Student: The target is gluconate 2-dehydrogenase subunit 3 from Leeuwenhoekiella: MIRVFGMVLLLMLTSCLTRDERISEFQEKLGLEKAQVLNDMVDHFENRLQVLYPKLELKDAYLQLLEDLEHQALDNTEMQFQWPEALLLKDINSGLQDDFYMQKFNSKTLNQEGVFFKAMRSQSYYDELIAEYFWVLEQTGRITPSQFASGMLRFDFDPNNFFHKRILVFQFSP

The starting minibinder is: LDVRRLLRFAGLDGDDSNVKVRVVPPSEVDPAIREAALADAPDSEPLYVALEYDDHTEVRAIVGLSAEDRAELRAAIEAL

Structure prediction before any mutation:
């Protein structure tokens, strides 16, 4: 009896989050309106992937994009995801754009103290790809498309992973 | 700068025995690659790295580094 209660209490004290709890926590940290705008950006990105790779299933299209980026097989027009004006306005009006970038005199730089970066980096304990991508961004401020693709493939980008999809959307964000 | 961590992310740590990695001067780099790297980070000098496969070579750029970090990264690649 006491050993069983002790084991249950120990399990309750180990605060490992499930996948759904991690997503819920992320969305609460980001803000629910910003989280919905980011979801809409993922939906648009996936629609553009299907246009770029019409014969591939979505998961294969993600991986083909990374292969093509790594080998520099896409031109500048193929790397534009044609963000709709309505979605650009949601990005600006929700404040999500300001969480990505800040305007300094004569330049636009990463807002690494913004809520998006804080919410994503909070997941680094659970996910090596998240940890490595945001560490490189912190050091360089910018990652080229081929360097990005190499990192994603090397750290096992998962086309079904909620957070990995949001790394891609951010990388190609307006 | 943790140069090994950066090289690992970029696929430049020499872990793949089928590819050789070396630093290349800008004069050996395709102008399109140089132009793209400078557009990505106009305020920093790129470090160009060749990945030499059996049948072709790919050149990548690492951007956004200070001169000191770039020199450290160059030295680490040359030591591979």
């Amino acid at each position: 009896m006491i050993r069983v209660f002790g084991m249950v209490l120990l399990l309750m004290l180990t605060s490992c989050l499930t996948r759904d709890e991690r997503i819920s926590e992320f969305q609460e940290k980001l803000g629910l309106e910003k989280a919905q705008v980011l979801n809409d950006m993922v939906d648009h990105f996936e629609n553009r992937l299907q246009v770029l790779y019409p014969k591939l299933e979505l998961k294969d299209a993600y991986l083909q994009l990374l292969e093509d980026l790594e080998h520099q097989a896409l031109d500048n027009t193929e790397m534009q995801f044609q963000w709709p004006e309505a979605l650009l306005l949601k990005d600006i009006n929700s404040g999500l754009q300001d969480d990505f970038y800040m305007q300094k005199f004569n330049s636009k730089t990463l807002n690494q103290e913004g809520v998006f970066f804080k919410a994503m980096r909070s997941q680094s304990y659970y996910d090596e790809l998240i940890a490595e991508y945001f560490w490189v961004l912190e050091q360089t401020g910018r990652i080229t498309p081929s360097q990005f693709a190499s990192g994603m493939l090397r750290f096992d980008f998962d086309p079904n992973n909620f957070f990995h999809k949001r790394i891609l959307v951010f990388q190609f964000s307006p | 700068l943790d140069v090994r961590r950066l090289l690992r992310f970029a696929g430049l740590d020499g872990d793949d025995s089928n590819v050789k990695v070396r630093v290349v001067p800008p004069s050996e780099v395709d102008p399109a690659i140089r132009e793209a790297a400078l557009a990505d980070a106009p305020d920093s000098e790129p470090l160009y790295v060749a990945l030499e496969y059996d049948d072709h070579t790919e050149v990548r750029a690492i951007v956004g580094l200070s001169a000191e970090d770039r020199a450290e990264l160059r030295a680490a690649i040359e030591a591979l």

Where do they meet?

Tutor: The binder's first helix lies against target helices bearing Glu132, Trp135 and Phe155, while its third strand runs past target Glu70, Gln72 and Thr144. All structures and outcomes here are computed, not measured, and real binding may differ.

Student: Does the Arg5Trp/Val59Ile/Leu65Lys design gain or lose predicted affinity?

Tutor: It loses a great deal. Tryptophan cannot replace the first-helix salt bridge from Arg5 to target Glu132, but no reliable pose emerges to show which edit matters.

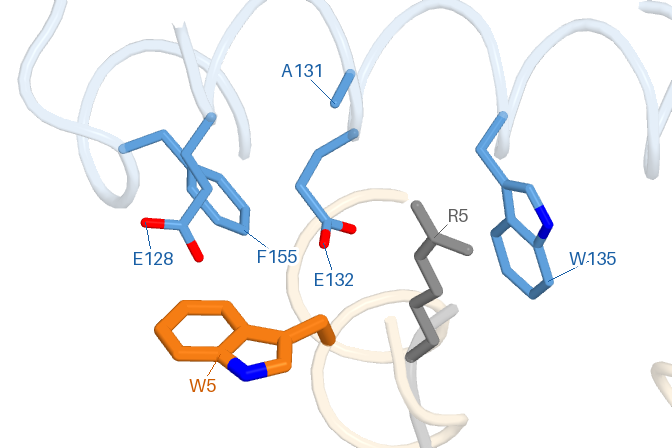
Arg5Trp near target Glu132 and Trp135, with the old side chain gray, the new orange and target residues blue. In every panel, a dashed line is a polar contact in that particular model; the text counts only contacts that most of the models share.

Student: Ile33Ser/Gly64His: keep or toss?

Tutor: Toss; predicted binding worsens sharply. Second-helix position 33 loses a marginal contact. Loop His64 reaches target Arg142, but the binder's links to target Glu70 and Thr144 break, perhaps because histidine crowds the space glycine leaves free.

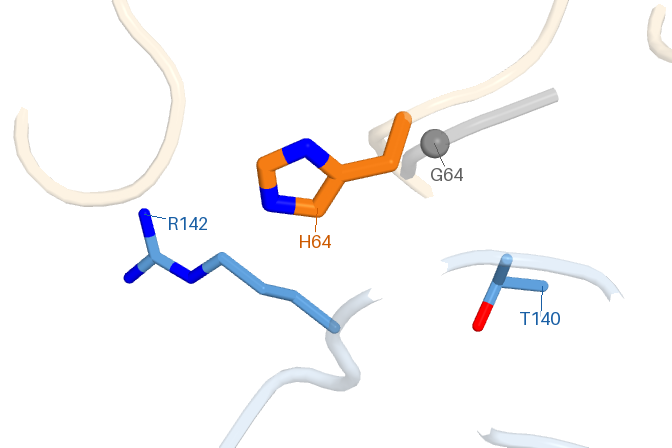
Gly64His beside target Thr140 and Arg142.

Student: Is Arg8Lys/Arg60Glu expected to raise affinity?

Tutor: No, it reduces it greatly. First-helix Lys8 lacks arginine's salt bridge to target Glu128. On the third strand, Glu60 gives up bonds to target Glu70 and Ser150, plausibly repelled by Glu70.

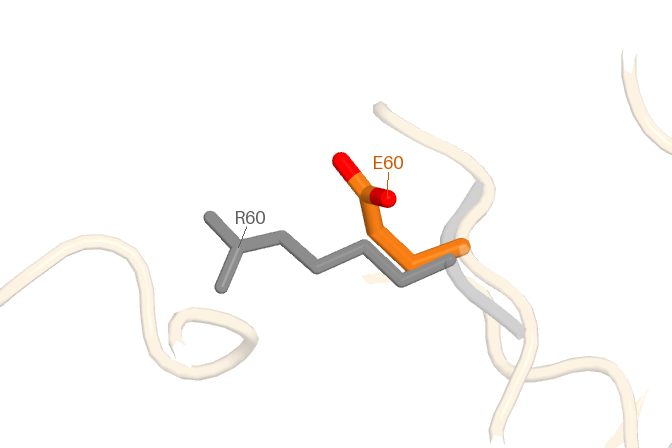
Arg60Glu, with the old binder overlaid on the new pose and no target residue near enough to draw.

Student: Could Val3Ala/Pro42Gln give a tighter hold?

Tutor: Yes, a tighter predicted hold, so this becomes the parent. Neither residue at position 3 makes lasting contact. Loop Gln42, unlike proline, hydrogen-bonds to and rests against target Arg142, the likelier source of the gain.

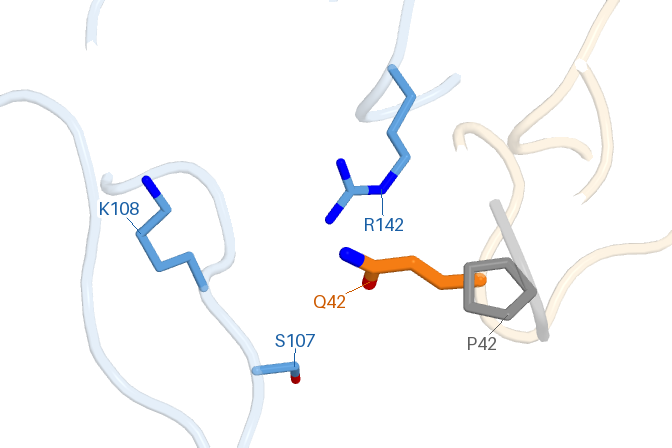
Pro42Gln near target Ser107, Lys108 and Arg142.

Student: Is the predicted effect of Asp15Ser/Glu52Asp positive, negative or null?

Tutor: About null, so the parent stays. Loop Ser15 drops the salt bridge to target Arg154, suggesting it is dispensable. Second-strand position 52 stays out of contact.

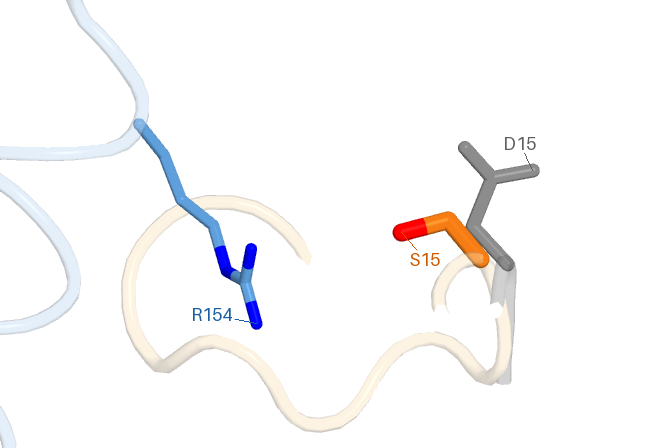
Asp15Ser near target Arg154.

Student: Tell me whether Arg5Met/Arg8Trp/Ile62His gains or loses affinity.

Tutor: It is predicted to lose heavily, with no trustworthy pose. Third-strand Ile62 only grazes the target in the parent. Removing both arginines leaves target Glu128 and Glu132 without their charged partners, a plausible cause.

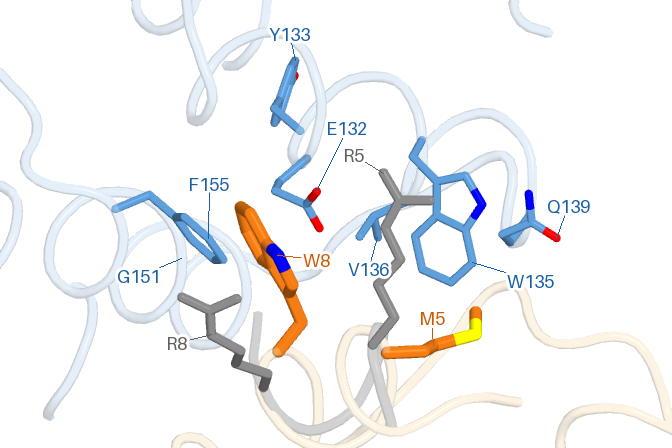
Arg5Met and Arg8Trp overlaid on the parent's pose, near target Glu132, Trp135 and Phe155.

Student: Keep or toss Gln42Asn/Leu65Phe?

Tutor: Toss; modelled binding worsens. The shorter Asn42 only brushes target Arg142, losing the hydrogen bond. Loop Phe65 touches target Thr140 as leucine does, but binder Arg60 loses its salt bridge.

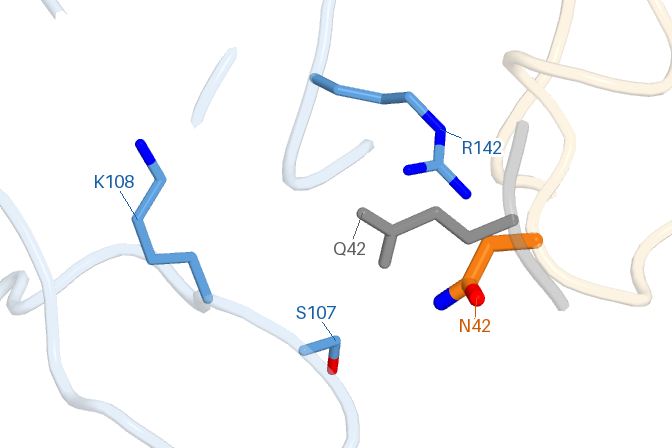
Gln42Asn near target Ser107, Lys108 and Arg142.

Student: Does Phe9Leu/Ala10Asn/Arg60Met improve affinity?

Tutor: No, predicted affinity falls steeply, and the pose is uncertain. In the parent's first helix, Ala10 touches target Gln147 and Phe9 nestles among target Tyr133, Val136, Met152 and Phe155. Leucine may underfill that pocket, while Met60 cannot form a salt bridge.

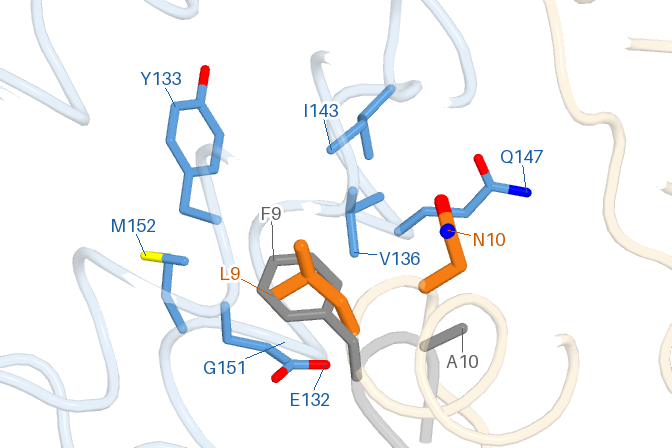
Phe9Leu and Ala10Asn among target Tyr133, Val136, Gln147 and Met152.

Student: Could Ala10Ser/Asp40Glu tighten the hold?

Tutor: Yes, the predicted hold is tighter, making this the parent. Ser10 stays small but adds hydrogen bonds to target Gln147 and, through backbone, Ser150, which may explain it. Second-helix Glu40 trades a backbone hydrogen bond with target Arg142 for packing.

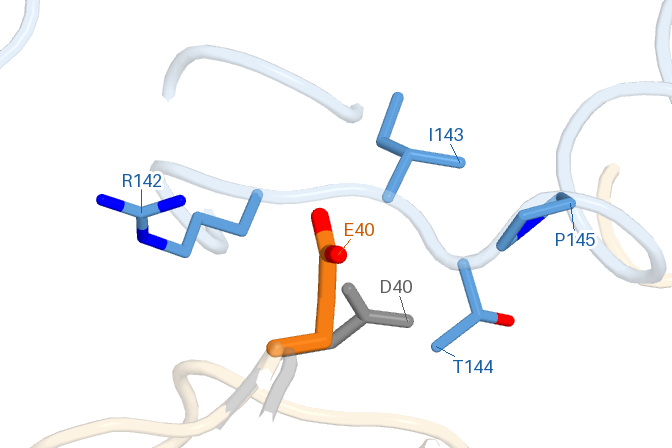
Asp40Glu near target Arg142 and Thr144.

Student: Is Asp15Ser/Leu38Glu/Glu40Asp positive, negative or null?

Tutor: Positive in the prediction, and it becomes the parent. Ser15 hydrogen-bonds to target Arg154, which Asp15 by now only skims. Second-helix Glu38 makes no lasting contact, and the restored Asp40 still touches target Arg142, though binder Gln42 lets go. Since Asp15Ser appears in an earlier neutral design, the credit is unclear.

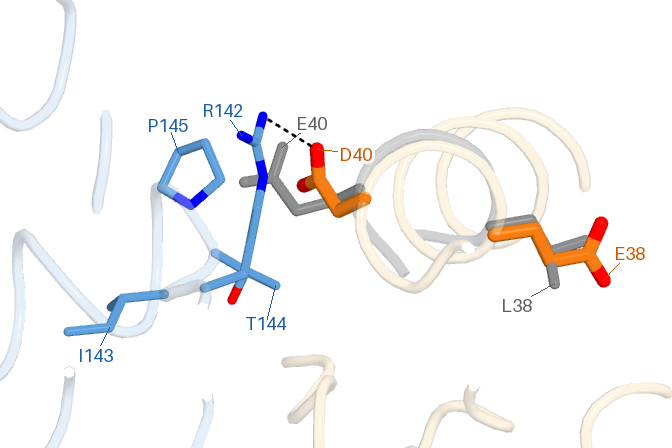
Glu40Asp and Leu38Glu near target Arg142 and Pro145.

Student: Does Ser15Asp/Arg60Asp gain or lose affinity?

Tutor: It loses much of its predicted affinity. Asp15 forfeits the hydrogen bond to target Arg154. Asp60 bonds to target Thr144 and Gln147, which apparently cannot make up for arginine's links to Glu70, Ser146 and Ser150.

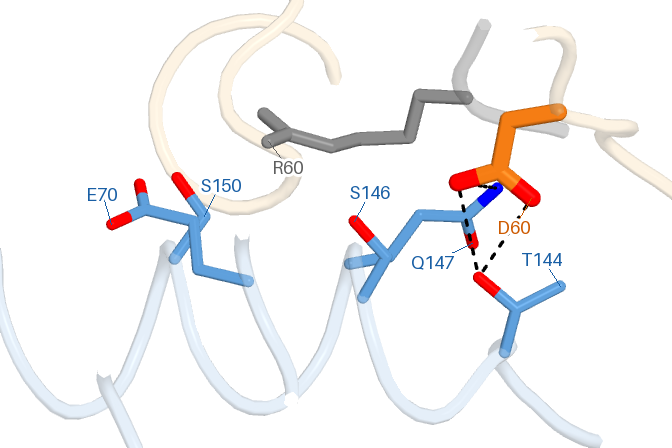
Arg60Asp among target Glu70, Thr144, Gln147 and Ser150.

Student: Phe9Asp/Arg60Glu: keep or toss?

Tutor: Toss; predicted binding is far worse, without a dependable pose. On the parent's geometry, this would bury a charge in a hydrophobic pocket and put an acid opposite target Glu70.

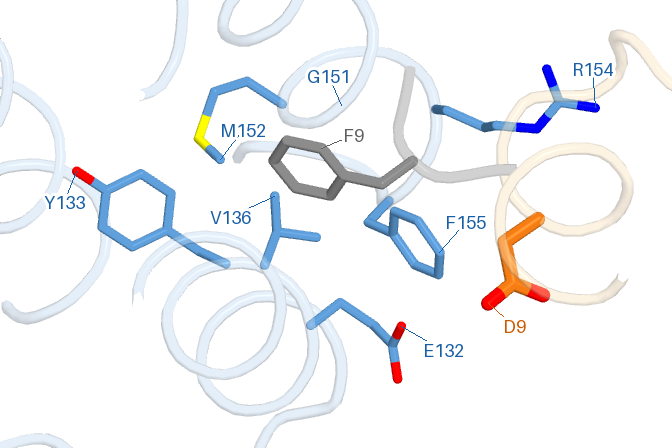
Phe9Asp overlaid on the parent's pose, near target Tyr133, Val136, Met152 and Phe155.

Student: Is Arg8Lys/Ser15Glu/Gly64Ser a gain for affinity?

Tutor: No, computed affinity drops. Lys8 still touches target Phe155 but again misses Glu128, suggesting that positive charge alone is insufficient. Glu15 loses hold of target Arg154, and Ser64, like glycine, makes only glancing contact.

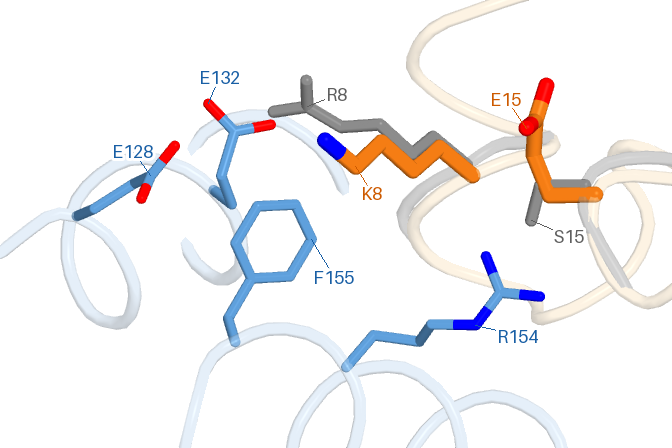
Arg8Lys and Ser15Glu near target Glu128, Arg154 and Phe155.

Student: Could Arg5Phe/Val59His grip more tightly?

Tutor: No, the predicted grip is much looser, and the binder shifts. Phe5 still touches target Trp135 but abandons Glu132. Third-strand His59 loses valine's backbone hydrogen bond to target Gln72.

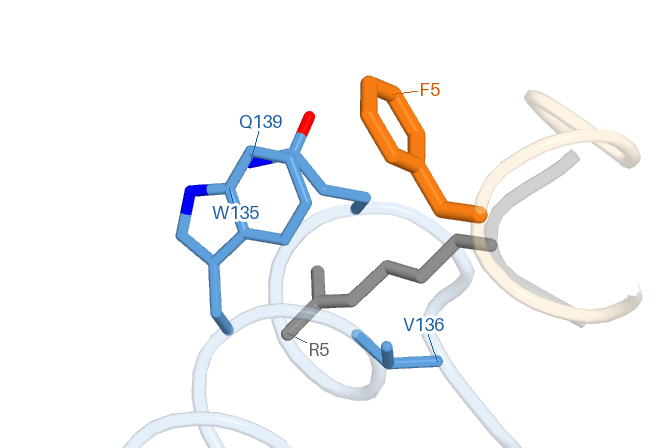
Arg5Phe near target Trp135 and Gln139, with the old binder overlaid on the new pose.

Student: Is Asp2Glu/Phe9Met positive, negative or null?

Tutor: Strongly negative, by prediction. Glu2, near the chain's start, still rests on target Trp135. Met9 stays in the pocket but loses target Ile143 and Met152, so a flexible chain seems a poor substitute for the ring.

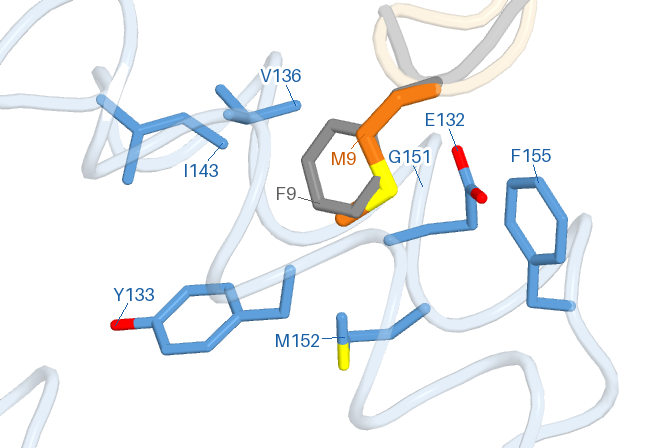
Phe9Met among target Tyr133, Ile143, Met152 and Phe155.

Student: Which design comes out best?

Tutor: The one carrying Val3Ala/Ala10Ser/Asp15Ser/Leu38Glu/Pro42Gln, predicted to bind far better than the start, with a confidently modelled interface: LDARRLLRFSGLDGSDSNVKVRVVPPSEVDPAIREAAEADAQDSEPLYVALEYDDHTEVRAIVGLSAEDRAELRAAIEAL

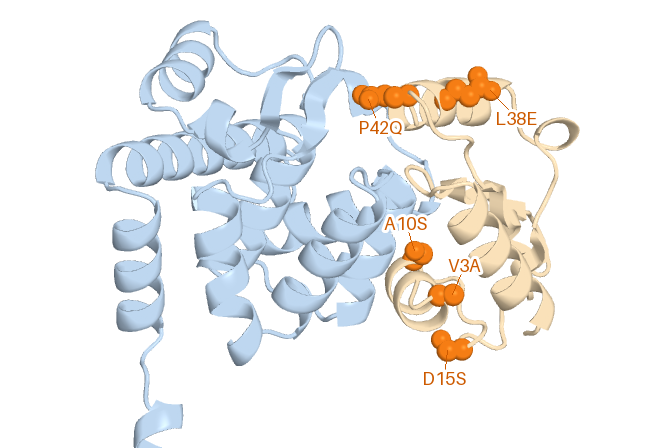
The final complex, with the target pale blue, the binder pale orange and changed side chains as orange spheres.

Student: What does this target want from a binder?

Tutor: The predictions favor an aromatic ring at binder position 9, filling the hydrophobic pocket, and arginines at 5, 8 and 60, pairing with target Glu132, Glu128 and Glu70. Small polar serines suit 10 and 15, facing target Gln147 and Arg154, and the third strand's backbone should keep its bonds to target Gln72 and Thr144.

They disfavor acids at 60, leucine, methionine or aspartate at 9, uncharged replacements for the arginines, and possibly bulk at 64. Every design combines edits, so each of these preferences is an inference.